The chemical problem at this site on a DUF2528 family protein from Massilia is that greasy and acidic groups sit side by side. A short stretch of helix and its neighboring loops present aromatic and aliphatic side chains among carboxylates and a histidine, and a binder has to accommodate them all on one face. The starting design is a helical minibinder of 94 residues. All structures here are modeled, so every effect on binding is a prediction and not a measurement.

Target sequence: MKRYVLTYDFMGNEVVVDIDHCICTDALLHEINNFWSEADFRLSQADDNVLHAVLKMLCCRVLHSSVADWNAMHEFKVKGVEGWPLLDGSAGITLVSVDDWEFDEEEVSIKEQAA

Starting binder sequence: SEKLRRVLEAIDELIRRLAEENGASEEDVRHNLKKLRAILTRIVEEQDKGNEVPYEFLELKLEALKDRYPDSLEVVREAEREIYEIIGYRPPNQ

Structure prediction before any mutation:
């Protein structure tokens, strides 16, 4: 089992995924990548690493769901999303966490530092 | 920045108009627009540094807002046009 922290650099929000490489095979990863158009482009942009191609796509798809106010954890782990296995670990992919897009003003701390 | 102030004012006006048209409190509408505000703040901050910015999630959020307030579709579209003008974004299919 290996943990991947995926960061959408522009906003800094993270998506965390666990991969069990014994279950999540290259064949499965190619199946996921090939379900969506431009599979060859995604693969080439990931230096022919199909795991990285799929993980980059997953980060974006999870964040698409989240930005539209869907519960991405529920959608991907329980209901199922077209083109993806359940991300509950059964296919070797577990969606562990999804950072929020918004900031809560009550969680903001201000610290003044003396020079 | 001046650009950020203009964007935040456009968001505040959108909140006011949506609340008025939908009989909702401004506090509830502001909550629904928190993600829009966060994305636009980040975009303007990066533009002020002279960096190119991705617009995909801004577009997705504005489309989600049109679905959220279908009876106020034109209000959201007007805000969308104003925001795009302020940040200098011309969508490729418009």
């Amino acid at each position: 089992m290996k943990r991947y922290v995926l960061t959408y650099d522009f906003m800094g929000n993270e998506v965390v995924v666990d991969i069990d490489h014994c279950i999540c095979t290259d064949a499965l990863l190619h199946e996921i990548n090939n379900f969506w158009s431009e599979a060859d482009f995604r693969l080439s942009q990931a230096d022919d690493n199909v795991l990285h191609a799929v993980l980059k796509m997953l980060c974006c798809r999870v964040l698409h769901s989240s930005v539209a106010d869907w519960n991405a954890m529920h959608e991907f782990k329980v209901k199922g999303v077209e083109g993806w296995p359940l991300l509950d670990g059964s296919a070797g992919i577990t969606l562990v966490s999804v950072d929020d897009w918004e900031f809560d003003e009550e969680e903001v701390s201000i610290k003044e530092q003396a020079a | 920045s001046e650009k950020l102030r203009r964007v935040l004012e456009a968001i505040d006006e959108l909140i006011r108009r949506l609340a008025e048209e939908n009989g909702a409190s401004e506090e509830d509408v502001r909550h629904n627009l928190k993600k829009l505000r966060a994305i636009l703040t980040r975009i303007v901050e990066e533009q002020d540094k002279g960096n190119e910015v991705p617009y995909e999630f801004l577009e997705l959020k504005l489309e989600a807002l049109k679905d959220r307030y279908p009876d106020s579709l034109e209000v959201v579209r007007e805000a969308e046009r104003e925001i795009y003008e302020i940040i200098g974004y011309r969508p490729p299919n418009q």

The binder meets the target with helix 2, helix 3 and the loop between them. The starting design serves as the current lead until another improves on it, and each design is made from, and compared with, the lead of the moment.

The first mutation is Arg42→Lys, in binder helix 2, where the arginine lies against target Phe10 and Met11 and hydrogen-bonds to the Phe10 backbone. Binding to the target rises in the model. Lysine keeps both nonpolar contacts and gives up the hydrogen bond, which suggests that a slender, positively charged chain is enough here. This design becomes the current lead.

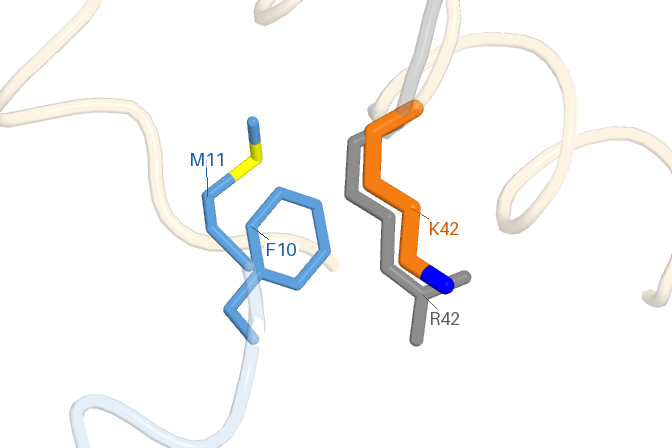
Arg42→Lys beside target Phe10 and Met11, with the old side chain gray, the new one orange and target residues blue. Only one of the repeated predictions is pictured each time, with dashes for its possible hydrogen bonds; the text goes by what most predictions agree on, which may be fewer bonds.

Lys42→Phe and Glu46→Phe replace two helix 2 residues that touch target Phe10, the lysine also reaching Met11. The pair likely disfavors complex formation strongly. The model finds no reliable placement for the binder. Aromatic rings might seem natural partners for Phe10, but two rigid ones may crowd a space that flexible chains fit. Neither is kept.

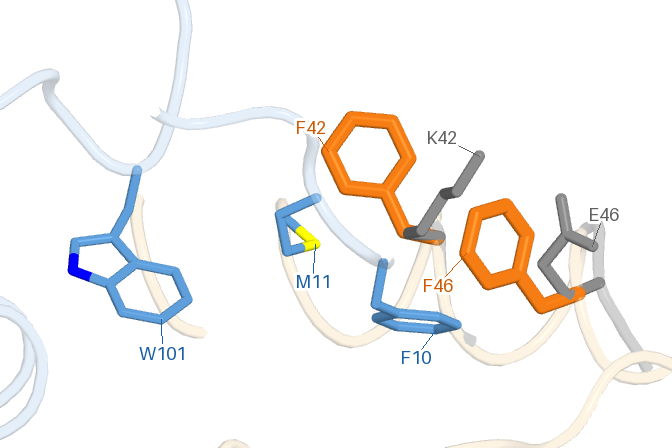
Lys42→Phe and Glu46→Phe laid onto the earlier pose, with target Phe10, Met11 and Trp101.

Glu52→Pro alters a binder loop residue with no lasting target contact, while Ala64→Ser alters a helix 3 residue resting on target Ala68. Predicted engagement of the target intensifies. Ser64 still rests on Ala68 and Pro52 stays clear of the target, so the contacts do not explain the gain. Proline may stiffen the loop, though its effect cannot be separated from the serine's. Both enter the current lead.

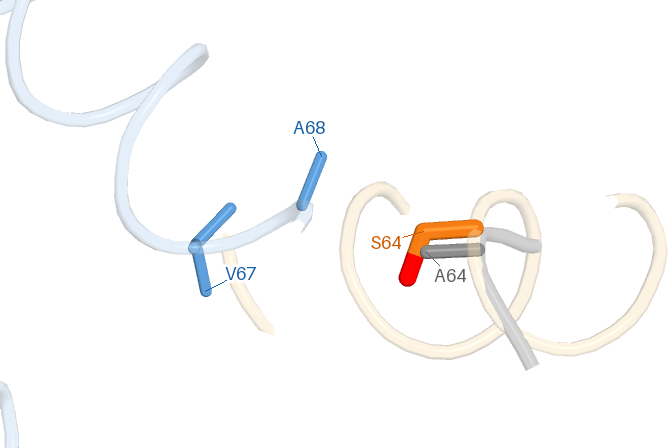
Ala64→Ser with target Val67 and Ala68.

Ala38→Pro and Ile39→Val fall in helix 2, where the alanine grazes target Met11, Trp101 and Glu102 and the isoleucine leans on Trp101. Adding them should make binding much weaker. No dependable complex emerges. Proline lacks the amide hydrogen a helix needs, and valine has less reach toward the tryptophan, so either could be responsible. The lead is unchanged.

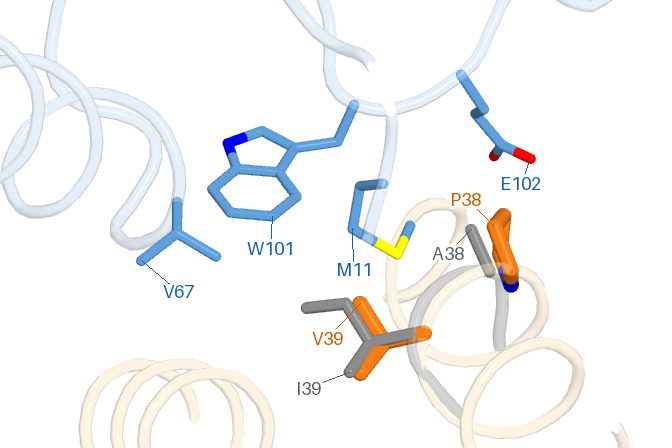
Ala38→Pro and Ile39→Val laid onto the earlier pose, with target Met11, Trp101 and Glu102.

Lys34→Leu and Ile39→Arg change the helix 2 residues lying against target Glu102 and Trp101, respectively. Modeled binding drops sharply, and the binder's position becomes uncertain. The pair removes a positive charge from beside a carboxylate and puts one into a nonpolar contact, both plausible costs. It is set aside.

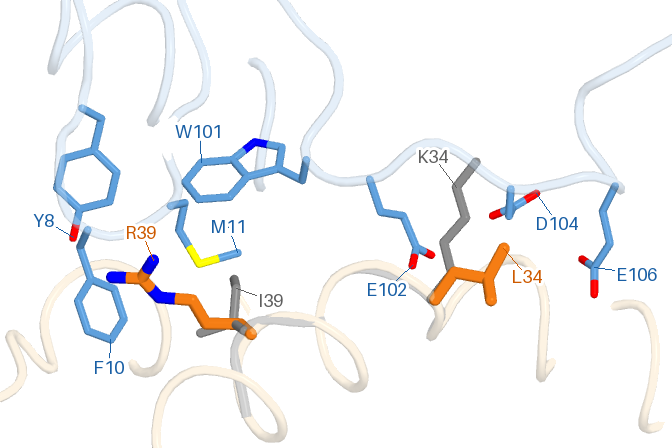
Lys34→Leu and Ile39→Arg laid onto the earlier pose, with target residues including Phe10, Trp101 and Glu102.

Lys35→Arg acts on a helix 2 lysine that hydrogen-bonds to the backbone of target Ser66, forms a salt bridge with Asp69 and lies along Trp101. The mutation likely disfavors complex formation. Arginine retains Asp69 and Trp101 and adds a salt bridge to Asp100, but loses the backbone bond. Precise placement of the lysine's amino group seems to matter more than extra charge pairing, and Lys35 stays.

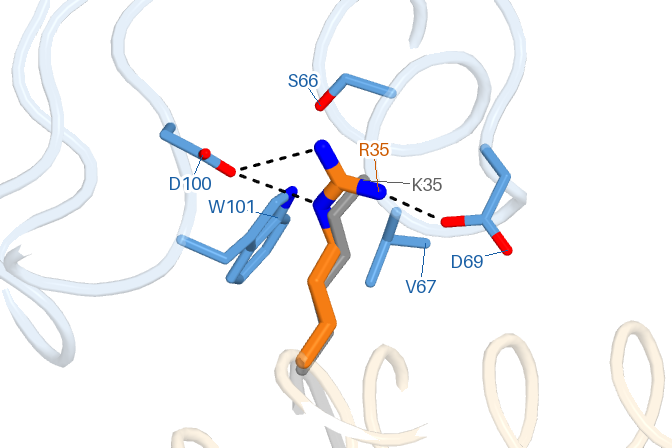
Lys35→Arg with target Ser66, Asp69, Asp100 and Trp101.

Lys61→Glu reverses the charge of a helix 3 residue that touches target Val67, hydrogen-bonds to its backbone and pairs with Asp69. Engagement is predicted to wane steeply, with no trustworthy pose. Glutamate cannot donate that hydrogen bond and would probably repel Asp69. The lead keeps its lysine.

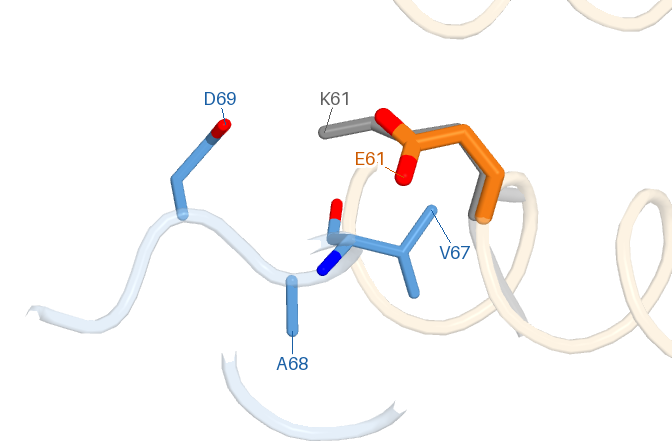
Lys61→Glu laid onto the earlier pose, with target Val67, Ala68 and Asp69.

Ile39→Phe and Lys42→Leu replace the helix 2 contacts with target Trp101 and with Phe10 and Met11. Together they should make binding far weaker. The model cannot settle on a docking arrangement. Both new side chains are hydrophobic, so greasiness alone evidently does not suffice; the ring's bulk or the lost charge may be the cause. Neither carries forward.

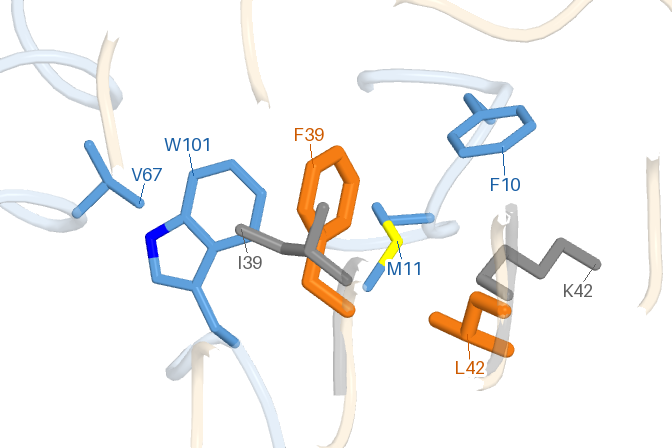
Ile39→Phe and Lys42→Leu laid onto the earlier pose, with target Phe10, Met11, Val67 and Trp101.

Ile86→Val trims a residue in binder helix 4 that has no regular contact with the target. Binding holds about steady in the model. Valine is likewise away from the interface, and the fold apparently tolerates the missing carbon. The lead retains Ile86.

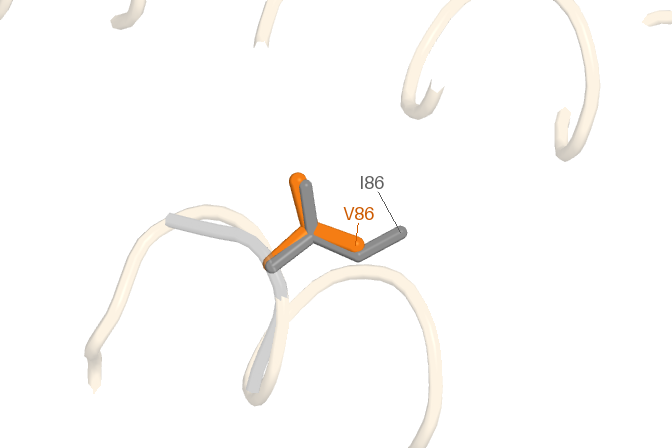
Ile86→Val, with no target residue close enough to draw.

Ile39→Val and Val53→Thr affect the helix 2 contact with target Trp101 and a binder loop contact with Phe10. The combination likely disfavors complex formation by a wide margin, and its pose is unreliable. Threonine resembles valine in shape but brings a hydroxyl to an aromatic surface, while Val39 shortens the other contact. Either may hurt, and both are dropped.

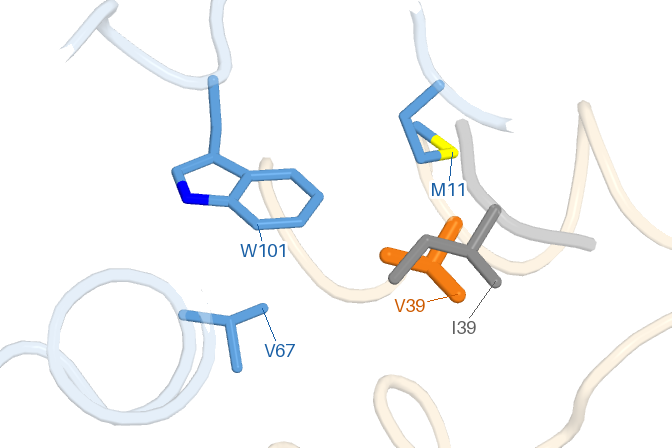
Ile39→Val with target Met11, Val67 and Trp101.

Val53→Phe enlarges that same loop residue beside target Phe10. Computed engagement wanes markedly, leaving no credible placement. Because this mutation comes alone, the loss belongs to position 53, where the space next to Phe10 probably suits a compact side chain. Val53 remains.

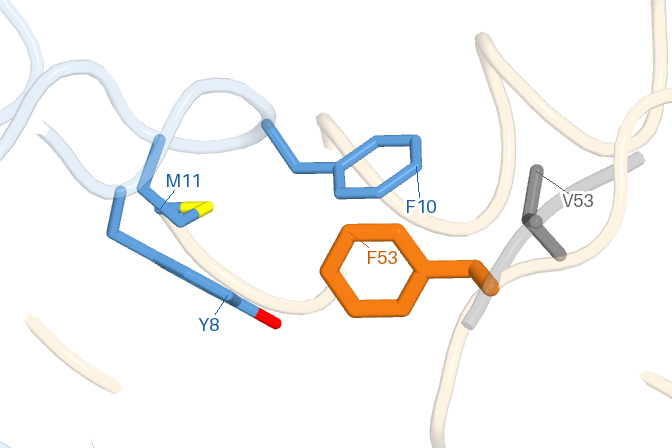
Val53→Phe with target Tyr8, Phe10 and Met11.

Glu56→Lys changes a helix 3 residue that lies against target His64 and hydrogen-bonds to it. This should make binding much weaker. The lysine only brushes His64 and the hydrogen bond is gone. That loss, or a positive charge next to the histidine, could account for the result. The lead stands.

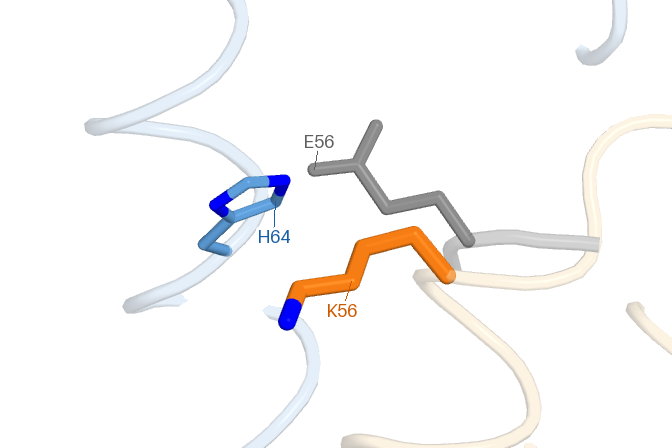
Glu56→Lys with target His64.

Glu56→Ala cuts the same partner of target His64 down to a methyl group. Modeled binding stays about level, although alanine makes no sustained target contact. The hydrogen bond therefore looks dispensable, and the lysine's penalty more likely comes from its charge or length. With no clear gain, the lead keeps Glu56.

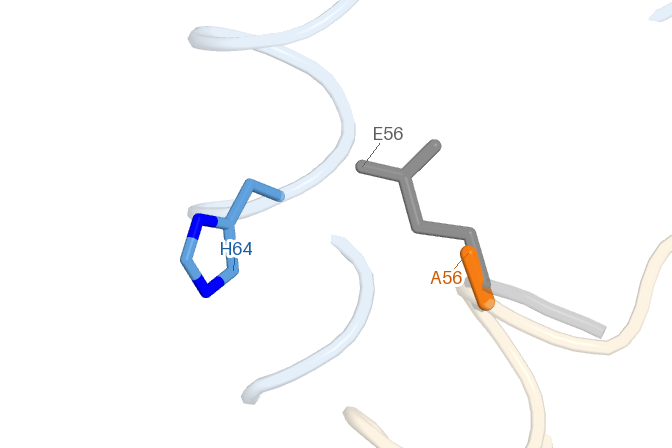
Glu56→Ala with target His64.

Val44→Ala shrinks a helix 2 residue that makes no consistent target contact, and Leu60→Ile reshapes a helix 3 residue lying on target His64 and Val67. The pair likely favors complex formation. Ile60 touches the same residues and Ala44 remains out of contact, so the reason is not evident. A subtly better fit, at the interface or within the binder, is possible. Both join the current lead.

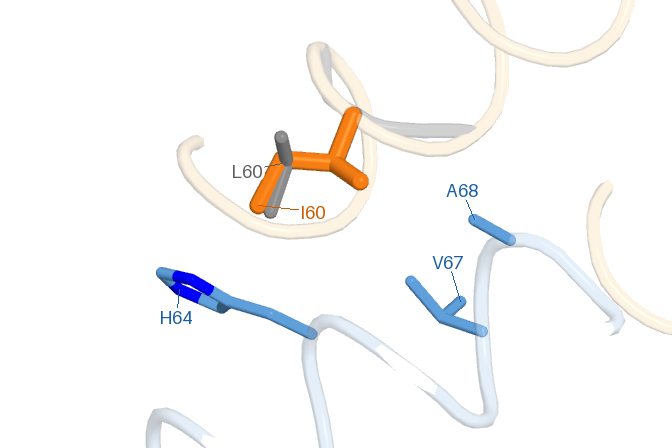
Leu60→Ile with target His64, Val67 and Ala68, the old binder laid onto the new pose.

His31→Tyr swaps a helix 2 residue that has no persistent contact with the target. Predicted engagement is essentially unchanged. The tyrosine finds no partner either, which presumably explains the indifference, and it is not adopted.

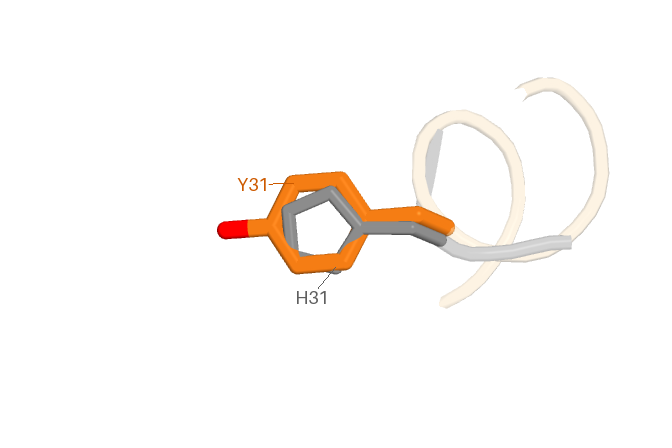
His31→Tyr, with no target residue close enough to draw.

Lys42→Glu and Glu56→Gln alter the helix 2 contact with target Phe10 and Met11 and the helix 3 hydrogen bond to His64. Adding them should weaken binding greatly. The model yields no convincing complex. Since alanine is tolerated at 56, suspicion falls on bringing another negative charge to an acidic target, though the glutamine is not tested alone. The lead is unchanged.

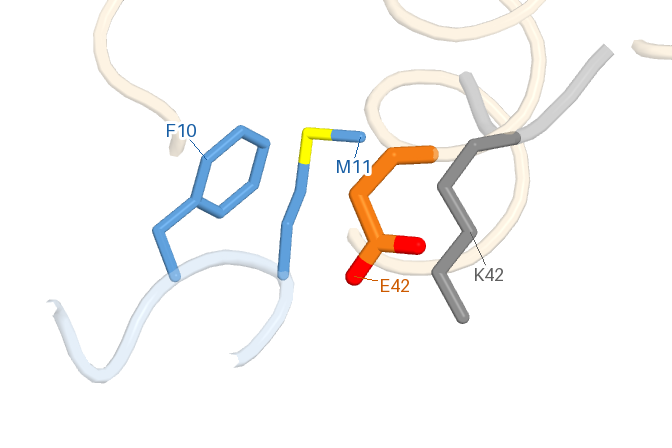
Lys42→Glu with target Phe10 and Met11.

Val53→Met and Lys61→Tyr replace the binder loop contact with target Phe10 and the helix 3 lysine that engages Val67 and Asp69. Binding falls steeply in the model, and the pose is doubtful. Methionine may overfill its space, as phenylalanine appears to, and tyrosine cannot form the salt bridge. Neither is retained.

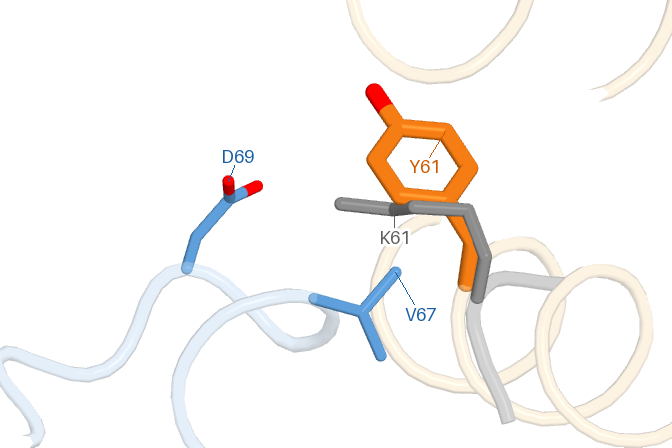
Lys61→Tyr with target Val67 and Asp69.

Ile60→Leu restores the original residue against target His64 and Val67, while Lys61→Ala truncates the neighboring partner of Val67 and Asp69. The two likely disfavor complex formation heavily. Leu60 keeps the same contacts, but Ala61 scarcely reaches Val67 and makes neither polar interaction. A new hydrogen bond from binder Ser64 to the target Ala68 backbone does not compensate. Earlier leads carry Leu60, so the missing lysine is the likelier main cause. Both are discarded.

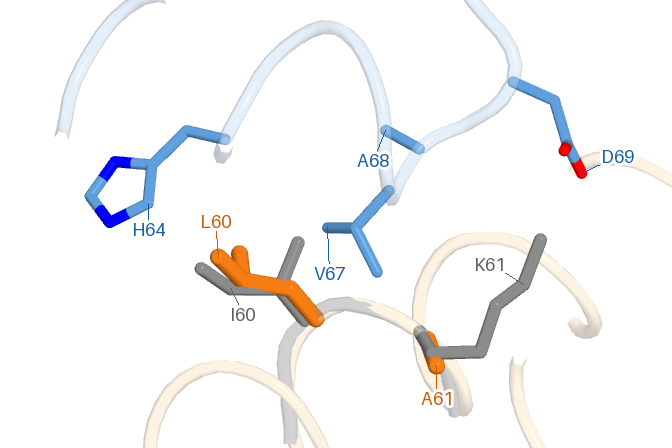
Ile60→Leu and Lys61→Ala with target His64, Val67, Ala68 and Asp69.

Lys35→His changes the helix 2 lysine that bonds to the target Ser66 backbone, pairs with Asp69 and here touches both Val67 and Trp101. Engagement is expected to wane severely. Histidine stays on Trp101 and hydrogen-bonds to Asp100, but loses Ser66, Val67 and Asp69, and binder Glu56 no longer lies snugly against His64. A shorter, mostly neutral side chain apparently cannot reach or satisfy the lysine's partners. The lead keeps Lys35.

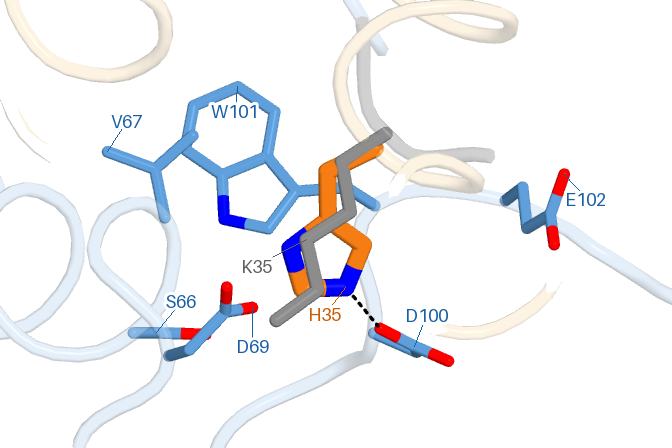
Lys35→His with target Ser66, Val67, Asp69, Asp100 and Trp101.

The best design overall carries Arg42→Lys, Val44→Ala, Glu52→Pro, Leu60→Ile and Ala64→Ser. It is predicted to bind far better than the start, and its interface is modeled with confidence. That interface also includes a salt bridge from the binder's unmutated Arg68 to target Asp69.

Final binder sequence: SEKLRRVLEAIDELIRRLAEENGASEEDVRHNLKKLRAILTKIAEEQDKGNPVPYEFLEIKLESLKDRYPDSLEVVREAEREIYEIIGYRPPNQ

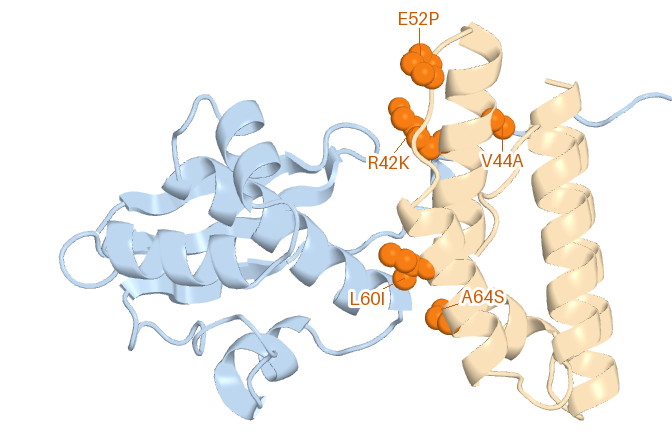
The final complex, with the target pale blue, the binder pale orange and side chains that differ from the start as orange spheres.

For this target, the predictions favor lysines at binder positions 35 and 61, each pairing with target Asp69 and bonding to nearby backbone, at Ser66 and Val67 respectively. Even arginine is an inferior substitute at 35. Lysine is also preferred at 42, where its chain lies across target Phe10 and Met11.

The nonpolar contacts appear to need close fit more than bulk: binder Val53 at target Phe10, Ile39 at Trp101, and Ile60 at His64 and Val67. The evidence for both isoleucines comes only from paired mutations. Binder Phe57 spans target Tyr8, Leu63, His64, Val67 and Trp101 and looks central, while Ile43 and Pro54 help cover Phe10, but none of these is varied. Small residues suit position 64, opposite target Ala68, and position 56 accepts glutamate or alanine.

The models argue against lysine at 56, an aromatic ring at 53, and removing or reversing the charge at 61. Less directly, they warn against proline within helix 2 and against aromatic or acidic residues at 42. Every gain comes from modest changes that leave the main contacts in place.